# Side-chain replacements in a nanobody against a Hanamia caeni protein

The target is an F5/8 type C domain-containing protein from Hanamia caeni, or possibly one domain of it: MIFFFLISAGAQAQSNNAGKIQIDNFRVSEIQNKINIGWSTNSGQATNYFEVQKSVDGKNFRTIAYVLGPDPAKPGCECFGCFDKKDSKTQISYYRLKHLDFNGGIQFSEIKMFALK

The starting binder is a nanobody: QVKLEESGGGSVQTGGSLRLTCAASGRTSSLKIVGWFRQAPGKEREFVSGIRLSTGRKGYADSVKGRFTISRDNAKNTVDLQMNSLKPEDTAIYYCAAAENSPILVSGDDIDYWGQGTQVTVSS

Backbone model:
């Protein structure tokens, strides 16, 4: 009698989760008179790149950085980041992340606000 | 003080191939990332591909993924862009860009060095 190992069809149906990542600890804060934008992820090796996008009205975003991978100076952390310049004439800036995987998948983070004191 | 010089541009027919080279000279040991951007007439400059020099980690814009391959030679201080299956929409001036202060490529003001550009023209 031959035992079949039945691989559940449900495991095959989970292919739609490929390329989706978790973006954790997305933060925007002032450090040393610059705007620090930082985040981490559980799948940095699957990341083609991130775009850091900025808006002054919360609706129209432009790309200010292309981040190819985590900071190599922080081993053991899939930690990403960049800095933006402060503009004393802009009271509120909005930031979001655009993740691109190697299969053309696109994922956006939530929007974070930075306000001048 | 780093100087970037692009080479390998030219004219080809649709489906053809070109290989661009970005040669860096000067204090190149401070460079952390090199990328390619392109600008077609009447359009904004756009990201094409980038490579982190320390790890060889690569990124590609979706429009070129599978057709273009970026590679580095740290001993020669060069970064190449192999462009295969070229299309008329790949016609642009291609610019090498490099950063030494961050492991990222930023658009606009935060890129530390730009090359002068090399023209790529793809005819029908």
């Amino acid at each position: 009698m031959i035992f079949f190992f039945l691989i559940s069809a449900g495991a095959q149906a989970q292919s739609n989760n490929a390329g989706k990542i978790q973006i954790d600890n997305f933060r925007v804060s002032e450090i040393q008179n610059k705007i620090n934008i930082g985040w981490s992820t559980n799948s940095g090796q699957a990341t083609n790149y991130f775009e850091v996008q900025k808006s002054v009205d919360g609706k129209n975003f432009r790309t200010i950085a292309y981040v190819l991978g985590p900071d190599p100076a922080k081993p053991g952390c899939e930690c990403f980041g960049c800095f933006d310049k402060k503009d004393s004439k802009t009271q509120i800036s909005y930031y979001r992340l655009k993740h691109l995987d190697f299969n053309g998948g696109i994922q956006f983070s939530e929007i974070k606000m930075f306000a001048l004191k | 003080q780093v100087k970037l010089e692009e080479s390998g541009g030219g004219s080809v027919q649709t489906g053809g191939s070109l290989r661009l080279t970005c040669a860096a000279s000067g204090r190149t040991s401070s460079l952390k990332i090199v990328g390619w951007f392109r600008q077609a007439p009447g359009k904004e400059r756009e990201f094409v591909s980038g490579i982190r020099l320390s790890t060889g980690r690569k990124g590609y814009a979706d429009s070129v993924k599978g057709r273009f391959t970026i590679s580095r030679d740290n001993a020669k201080n060069t970064v190449d862009l192999q462009m295969n299956s070229l299309k008329p929409e790949d016609t642009a001036i291609y610019y090498c860009a490099a950063a030494e202060n961050s492991p990222i490529l930023v658009s606009g003001d935060d890129i530390d060095y730009w090359g002068q550009g090399t023209q790529v023209t793809v005819s029908s």

Numbering runs sequentially along each chain, not by an antibody scheme. All structures and binding effects here are computed, not measured.

The site centers on the target's strand from Thr63 to Leu68 and the following loop. The binder's CDR3 hydrogen-bonds to that strand's backbone, CDR2 reaches the loop, and framework phenylalanines rest against the target's Tyr49 and Tyr66. Each mutant is compared with the parent sequence, the best design so far.

## I104L

The binder's Ile104, in CDR3, lies against the target's Val67 and Cys82. Would I104L be a gain or a loss for binding?

A predicted gain, and I104L enters the parent sequence. The binder repositions: Leu104 takes over Leu105's backbone hydrogen bond with the target's Tyr66, while Pro103 covers the target's Val67 and Cys82 and Leu105 meets its Ala65. Moving the side-chain branch away from the backbone may let CDR3 settle better along the strand.

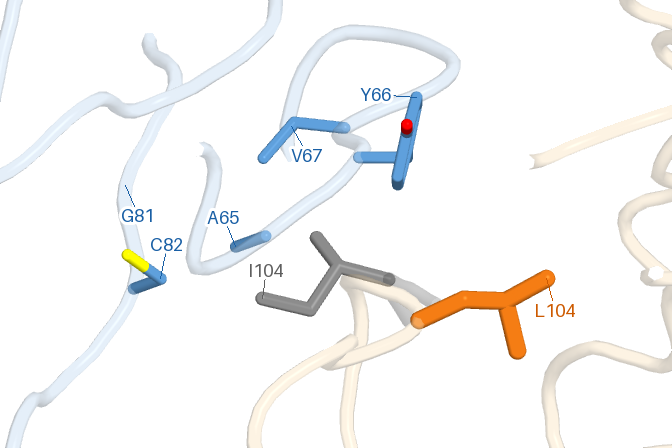
I104L near the target's Tyr66, Val67 and Cys82, with the old side chain gray, the new one orange and target residues blue. Dashes in these pictures mark polar contacts in a single prediction; the text counts only contacts that most of the models share.

## G50T

The binder's Gly50, in CDR2, only grazes the target's Leu68. What consequence does G50T have for binding?

Essentially none is predicted, so the parent stays. Threonine rests against Leu68, but the binder's Val106 leaves the target's Thr63, perhaps offsetting that contact.

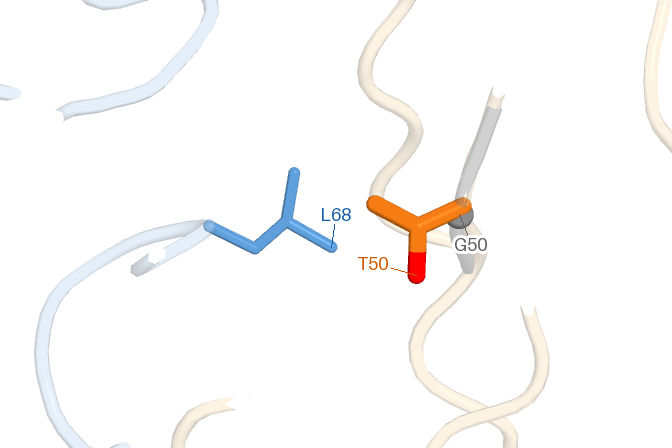
G50T beside the target's Leu68.

## I51M

The binder's Ile51, in CDR2, makes slight contact with the target's Leu68. How does the I51M mutant bind compared with the parent?

More weakly, in the model. Methionine is equally marginal to the interface, yet CDR3's backbone bond to the target's Tyr66 reverts from Leu104 to Leu105. The effect is probably indirect, through the nanobody's own packing.

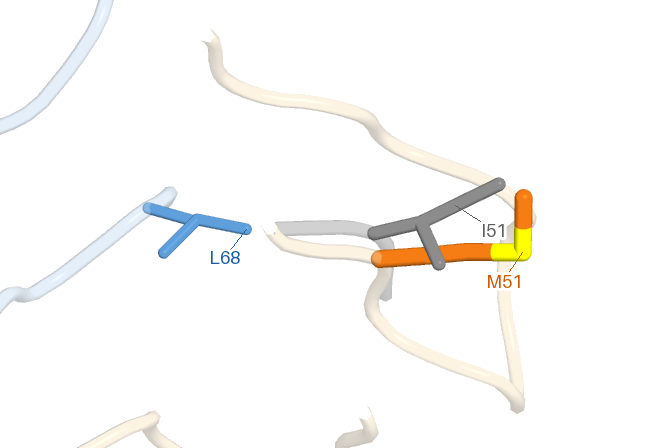
I51M with the target's Leu68.

## S102R

The binder's Ser102, in CDR3, brushes the target's Gly69. Would S102R be a step backward?

Yes, predicted binding worsens. Arginine hydrogen-bonds to the target's Gly81 backbone and lies against its Phe83, while the binder's Arg52 leaves the target's Pro72. The new contacts may not repay the cost of confining a long, charged side chain.

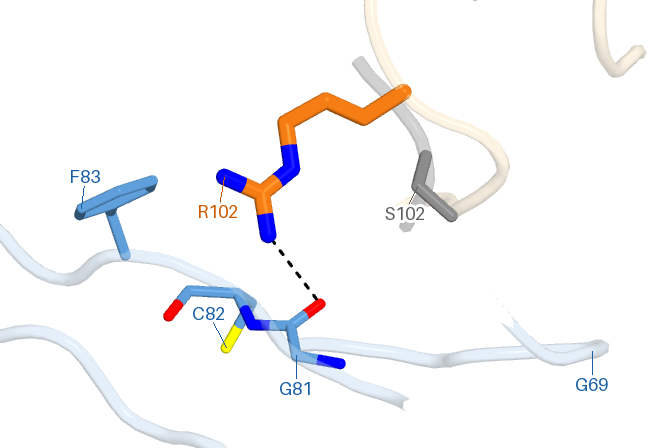
S102R near the target's Gly69, Gly81 and Phe83.

## I51L

If leucine replaces the binder's Ile51, at the edge of the target's Leu68, does the binder hold on any differently?

Yes, it is predicted to hold less well. Contact with Leu68 stays slight, and the binder's Val106 loses the target's Thr63. Since leucine matches isoleucine in size and hydrophobicity, shape seems to matter here.

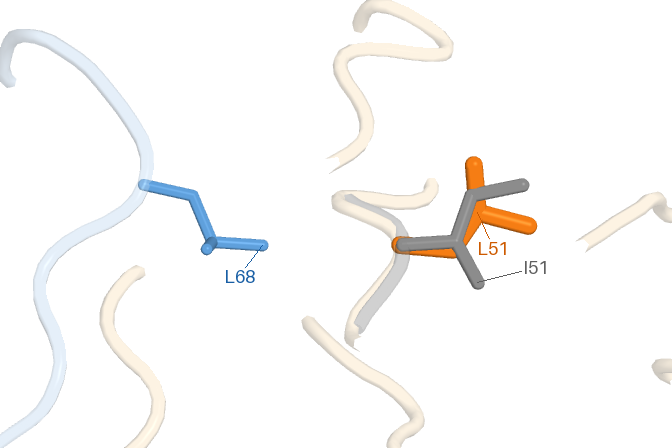
I51L with the target's Leu68.

## R57H+S102D+L104M

In CDR2, the binder's Arg57 hydrogen-bonds to the target's backbone at Gly44, Thr47 and Leu68 and contacts its Gly69. Ser102 skims that glycine, and Leu104 pairs with the target's Tyr66 backbone. Would R57H+S102D+L104M be a gain or a loss?

Neither, by prediction, and the parent stands. His57 bonds to the target's Asn48 backbone and contacts its Leu68 and Gly69. Asp102 sits near the target's like-charged Asp71, and Met104 keeps the backbone pairing. Opposing effects could be hidden in the combination.

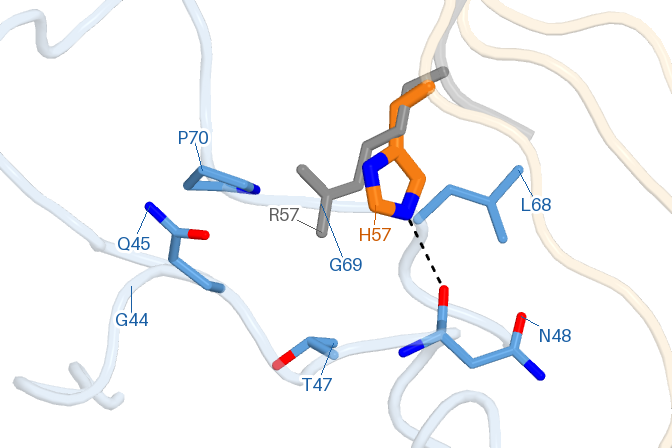
R57H near the target's Gly44, Thr47, Asn48, Leu68 and Gly69.

## I51T+S107D+D110E

The binder's Ile51 grazes the target's Leu68. In CDR3, Ser107 has no lasting contact, while Asp110 forms a salt bridge with the target's Lys85, close to its Asp84. What does I51T+S107D+D110E do to binding?

Predicted binding weakens. Asp107 gains a salt bridge with the target's Arg62, and Glu110 keeps the Lys85 bridge, still near Asp84. The binder's Val106 leaves the target's Thr63. Thr51, still peripheral, is a suspect given the earlier replacements there, but its effect is not isolated.

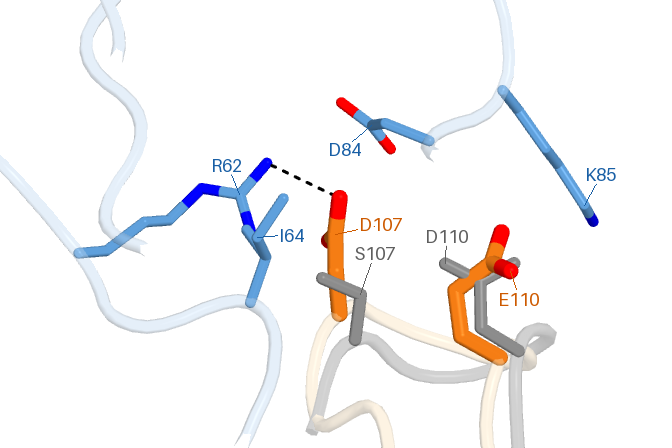
S107D and D110E near the target's Arg62, Ile64, Asp84 and Lys85.

## K58G

The binder's Lys58, in CDR2, lightly touches the target's Asn48 and Phe102. How does K58G compare with the parent?

It is predicted to bind more weakly. Glycine makes no persistent contact, and the binder's Arg52 loses the target's Pro72. Added backbone flexibility may loosen CDR2.

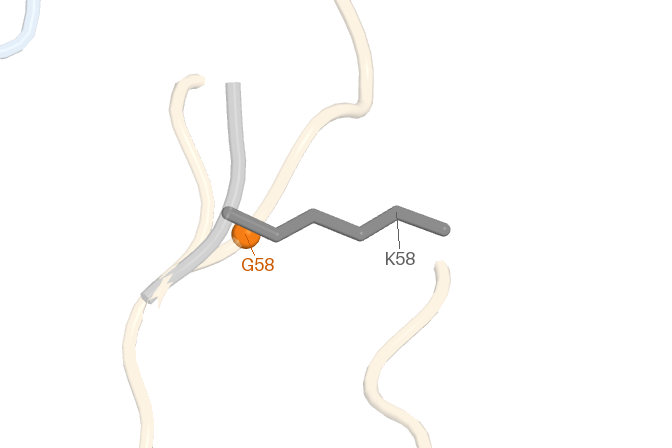
K58G, with the old binder overlaid on the new pose and no target residue near enough to draw.

## D109L

The binder's Asp109, in CDR3, just reaches the target's Lys85. Would D109L be a step backward?

Yes, modelled binding worsens. Leucine meets the target's Ile64, but the binder's Pro103, Leu104 and Val106 lose their links to the target's Val67, Tyr66 and Thr63, respectively. The hydrophobic contact seems to come at the expense of CDR3's fit.

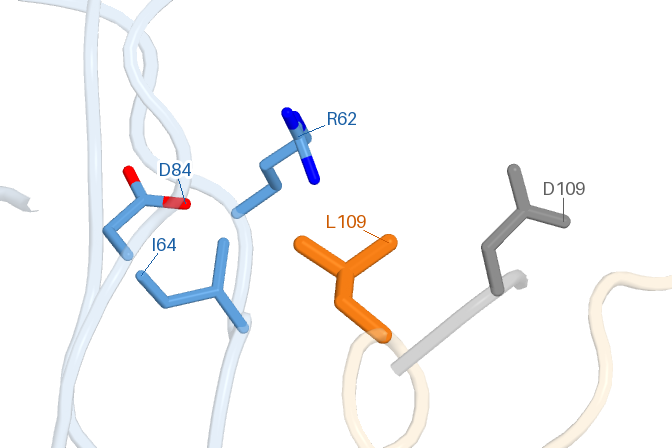
D109L near the target's Arg62, Ile64 and Asp84, with the old binder overlaid on the new pose.

## D110Y

The binder's Asp110 bridges to the target's Lys85 but also neighbors its Asp84. With D110Y, does the binder hold on any differently?

Not really, according to the model, so the parent stays. Tyrosine leans on Lys85. Losing an attraction and a repulsion together may come out even.

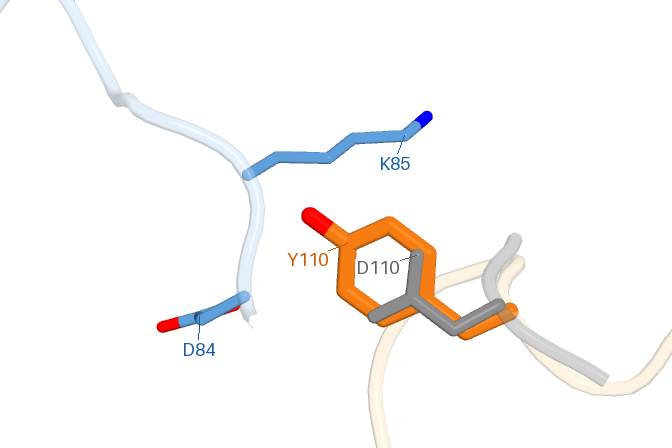
D110Y beside the target's Asp84 and Lys85.

## R52K

The binder's Arg52, in CDR2, hydrogen-bonds to the target's Gly69 backbone and rests on its Pro72. Would R52K be a gain or a loss?

A large predicted gain, and R52K joins the parent sequence. Lysine keeps the Gly69 bond, contacts the target's Leu68 and forms a salt bridge with its Asp71, which the binder's Thr55 now also hydrogen-bonds. Arg57 trades bonds to the target's Gly44 and Leu68 for one to its Pro70. With charge unchanged, the likely explanation is that lysine's compact tip fits this loop better.

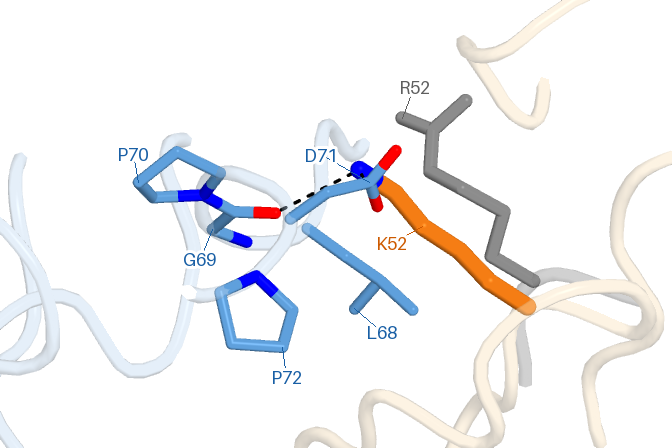
R52K beside the target's loop from Leu68 to Pro72, including Asp71.

## A99S

The binder's Ala99, in CDR3, makes no regular contact with the target. What consequence does A99S have?

Predicted binding is about unchanged, and alanine stays. Serine also remains clear of the target, so its hydroxyl probably has little to offer.

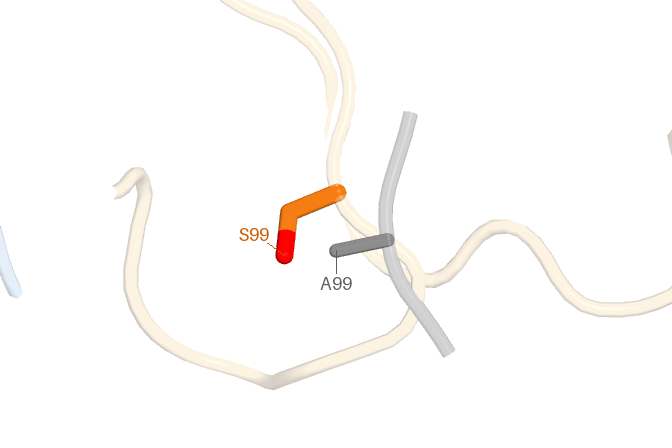
A99S, with no target residue near enough to draw.

## K58R

The binder's Lys58 still skims the target's Asn48 and Phe102. How does K58R bind compared with the parent?

Much as the parent does, by prediction, so it is not kept. Arginine preserves both the charge and the faint contacts.

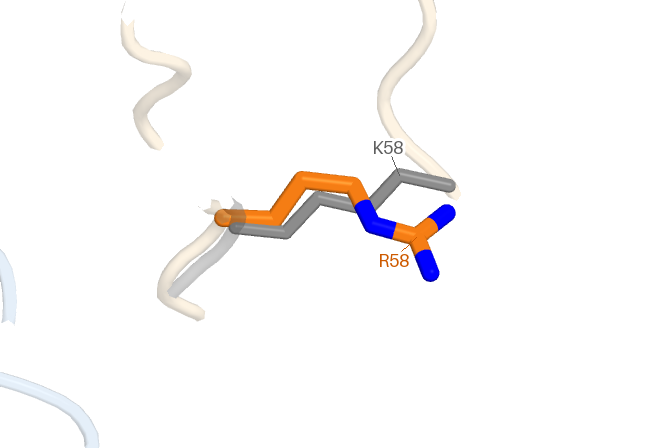
K58R, with no target residue close enough to appear.

## K58T

Would replacing that same lysine, beside the target's Asn48 and Phe102, with threonine be a step backward?

No, the prediction is more like standing still, and lysine stays. Threonine brushes both residues and the target's Leu68. Charge therefore seems dispensable, and glycine's cost more plausibly reflects flexibility or having no side chain.

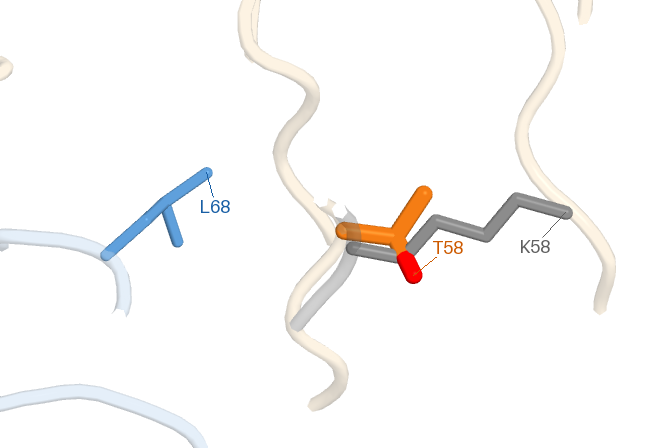
K58T with the target's Leu68.

## I33V+G50M+S107R

The binder's Ile33, in CDR1, rests against the target's Leu68, which Gly50 grazes. Ser107 now contacts the target's Ile64. Does I33V+G50M+S107R change the binder's hold?

Not appreciably in the model, so the parent stands. Val33 loses contact, Met50 reaches the target's Tyr66 and Leu68, and Arg107 skims its Arg62 and Ile64. The binder's Lys52 loses the target's Leu68 and Gly69. Methionine's packing may offset these losses.

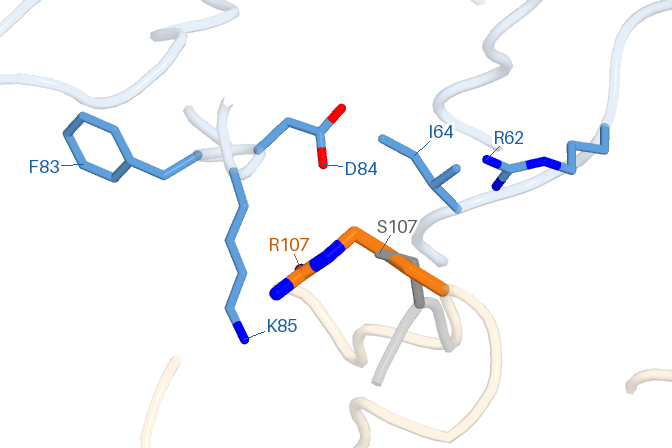
S107R near the target's Arg62, Ile64 and Lys85.

## I51P

The binder's Ile51 remains on the fringe of the target's Leu68. Would I51P be a gain or a loss?

A large predicted loss. No reliable bound arrangement emerges, so new contacts cannot be assigned. Proline lacks a backbone NH and restricts the chain, which could distort the base of CDR2.

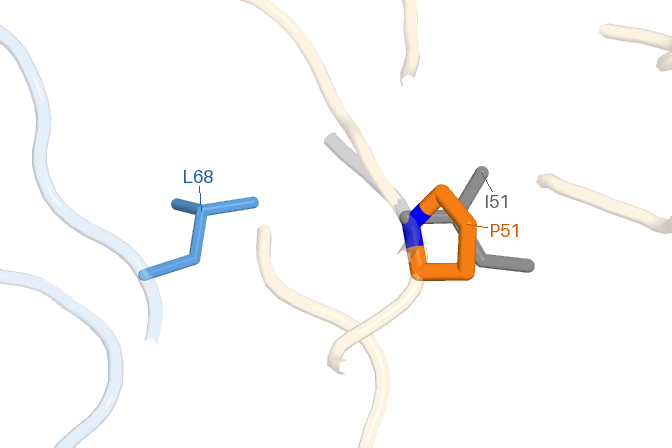
I51P with the target's Leu68.

## T55S+S102E+P103Y

The binder's Thr55, in CDR2, touches and hydrogen-bonds to the target's Asp71. Ser102 now grazes the target's Tyr66, and Pro103 covers its Val67 and Cys82. What consequence does T55S+S102E+P103Y have?

Predicted binding strengthens, and all three replacements are kept. Ser55 preserves the Asp71 contacts, and Glu102 has no lasting partner. Tyr103 lies over the target's Gly81 and Cys82 and hydrogen-bonds to its Phe83 backbone, while Arg57 regains the target's Gly44. An aromatic ring with a hydroxyl plausibly suits this patch, but no replacement can be credited alone.

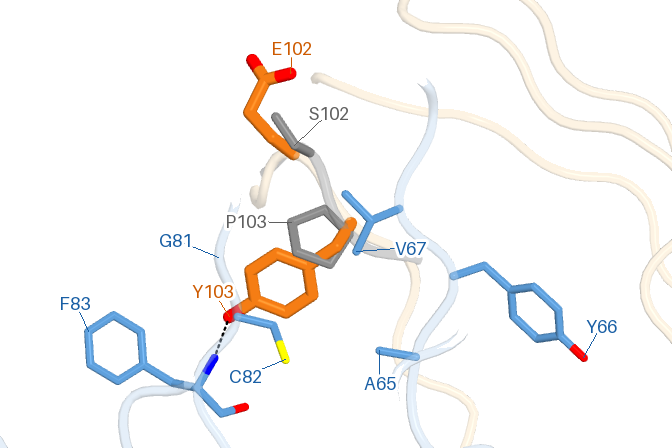
S102E and P103Y near the target's Tyr66, Val67, Gly81, Cys82 and Phe83.

## What the predictions favor

The best design combines R52K+T55S+S102E+P103Y+I104L. It has a confidently modelled interface and is predicted to bind far better than the starting nanobody: QVKLEESGGGSVQTGGSLRLTCAASGRTSSLKIVGWFRQAPGKEREFVSGIKLSSGRKGYADSVKGRFTISRDNAKNTVDLQMNSLKPEDTAIYYCAAAENEYLLVSGDDIDYWGQGTQVTVSS

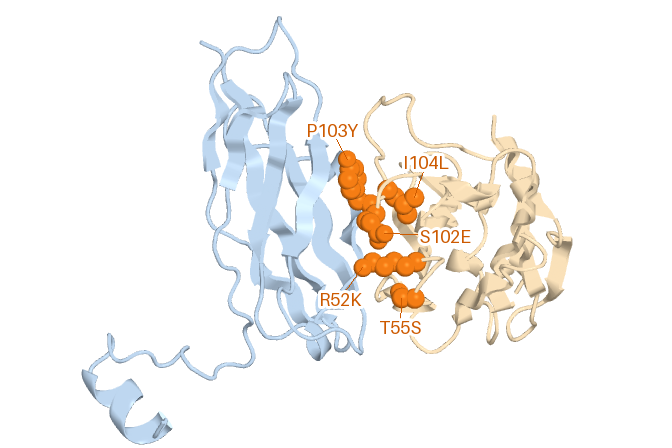
The final complex, with the target pale blue, the binder pale orange and side chains changed from the start as orange spheres.

Against the target's Gly69 to Asp71 loop, the predictions favor lysine at binder position 52 and a small hydroxyl side chain at 55, both engaging Asp71. Arg57 supplies hydrogen bonds to the target's backbone, though histidine is tolerated in one combination.

Along the target's strand, they favor leucine over isoleucine at binder position 104, with backbone bonds from Leu104 to the target's Tyr66 and from Val106 to its Ile64. Tyr103, tested only in combination, covers the target's Gly81 to Phe83, and Asp109 ends up bridging to its Lys85.

The binder's hydrophobic Ile33, Phe37 and Phe47 cover the target's Leu68, Tyr66 and Tyr49, while Tyr60 and Lys65 bond to its Asn48 and Phe102. None of these is tested alone.

The predictions favor keeping the binder's Ile51 despite its slight contact, and avoiding proline there above all. They also disfavor glycine at 58, arginine at 102 and leucine at 109. Added contacts appear to help little when the neighboring loops lose their fit.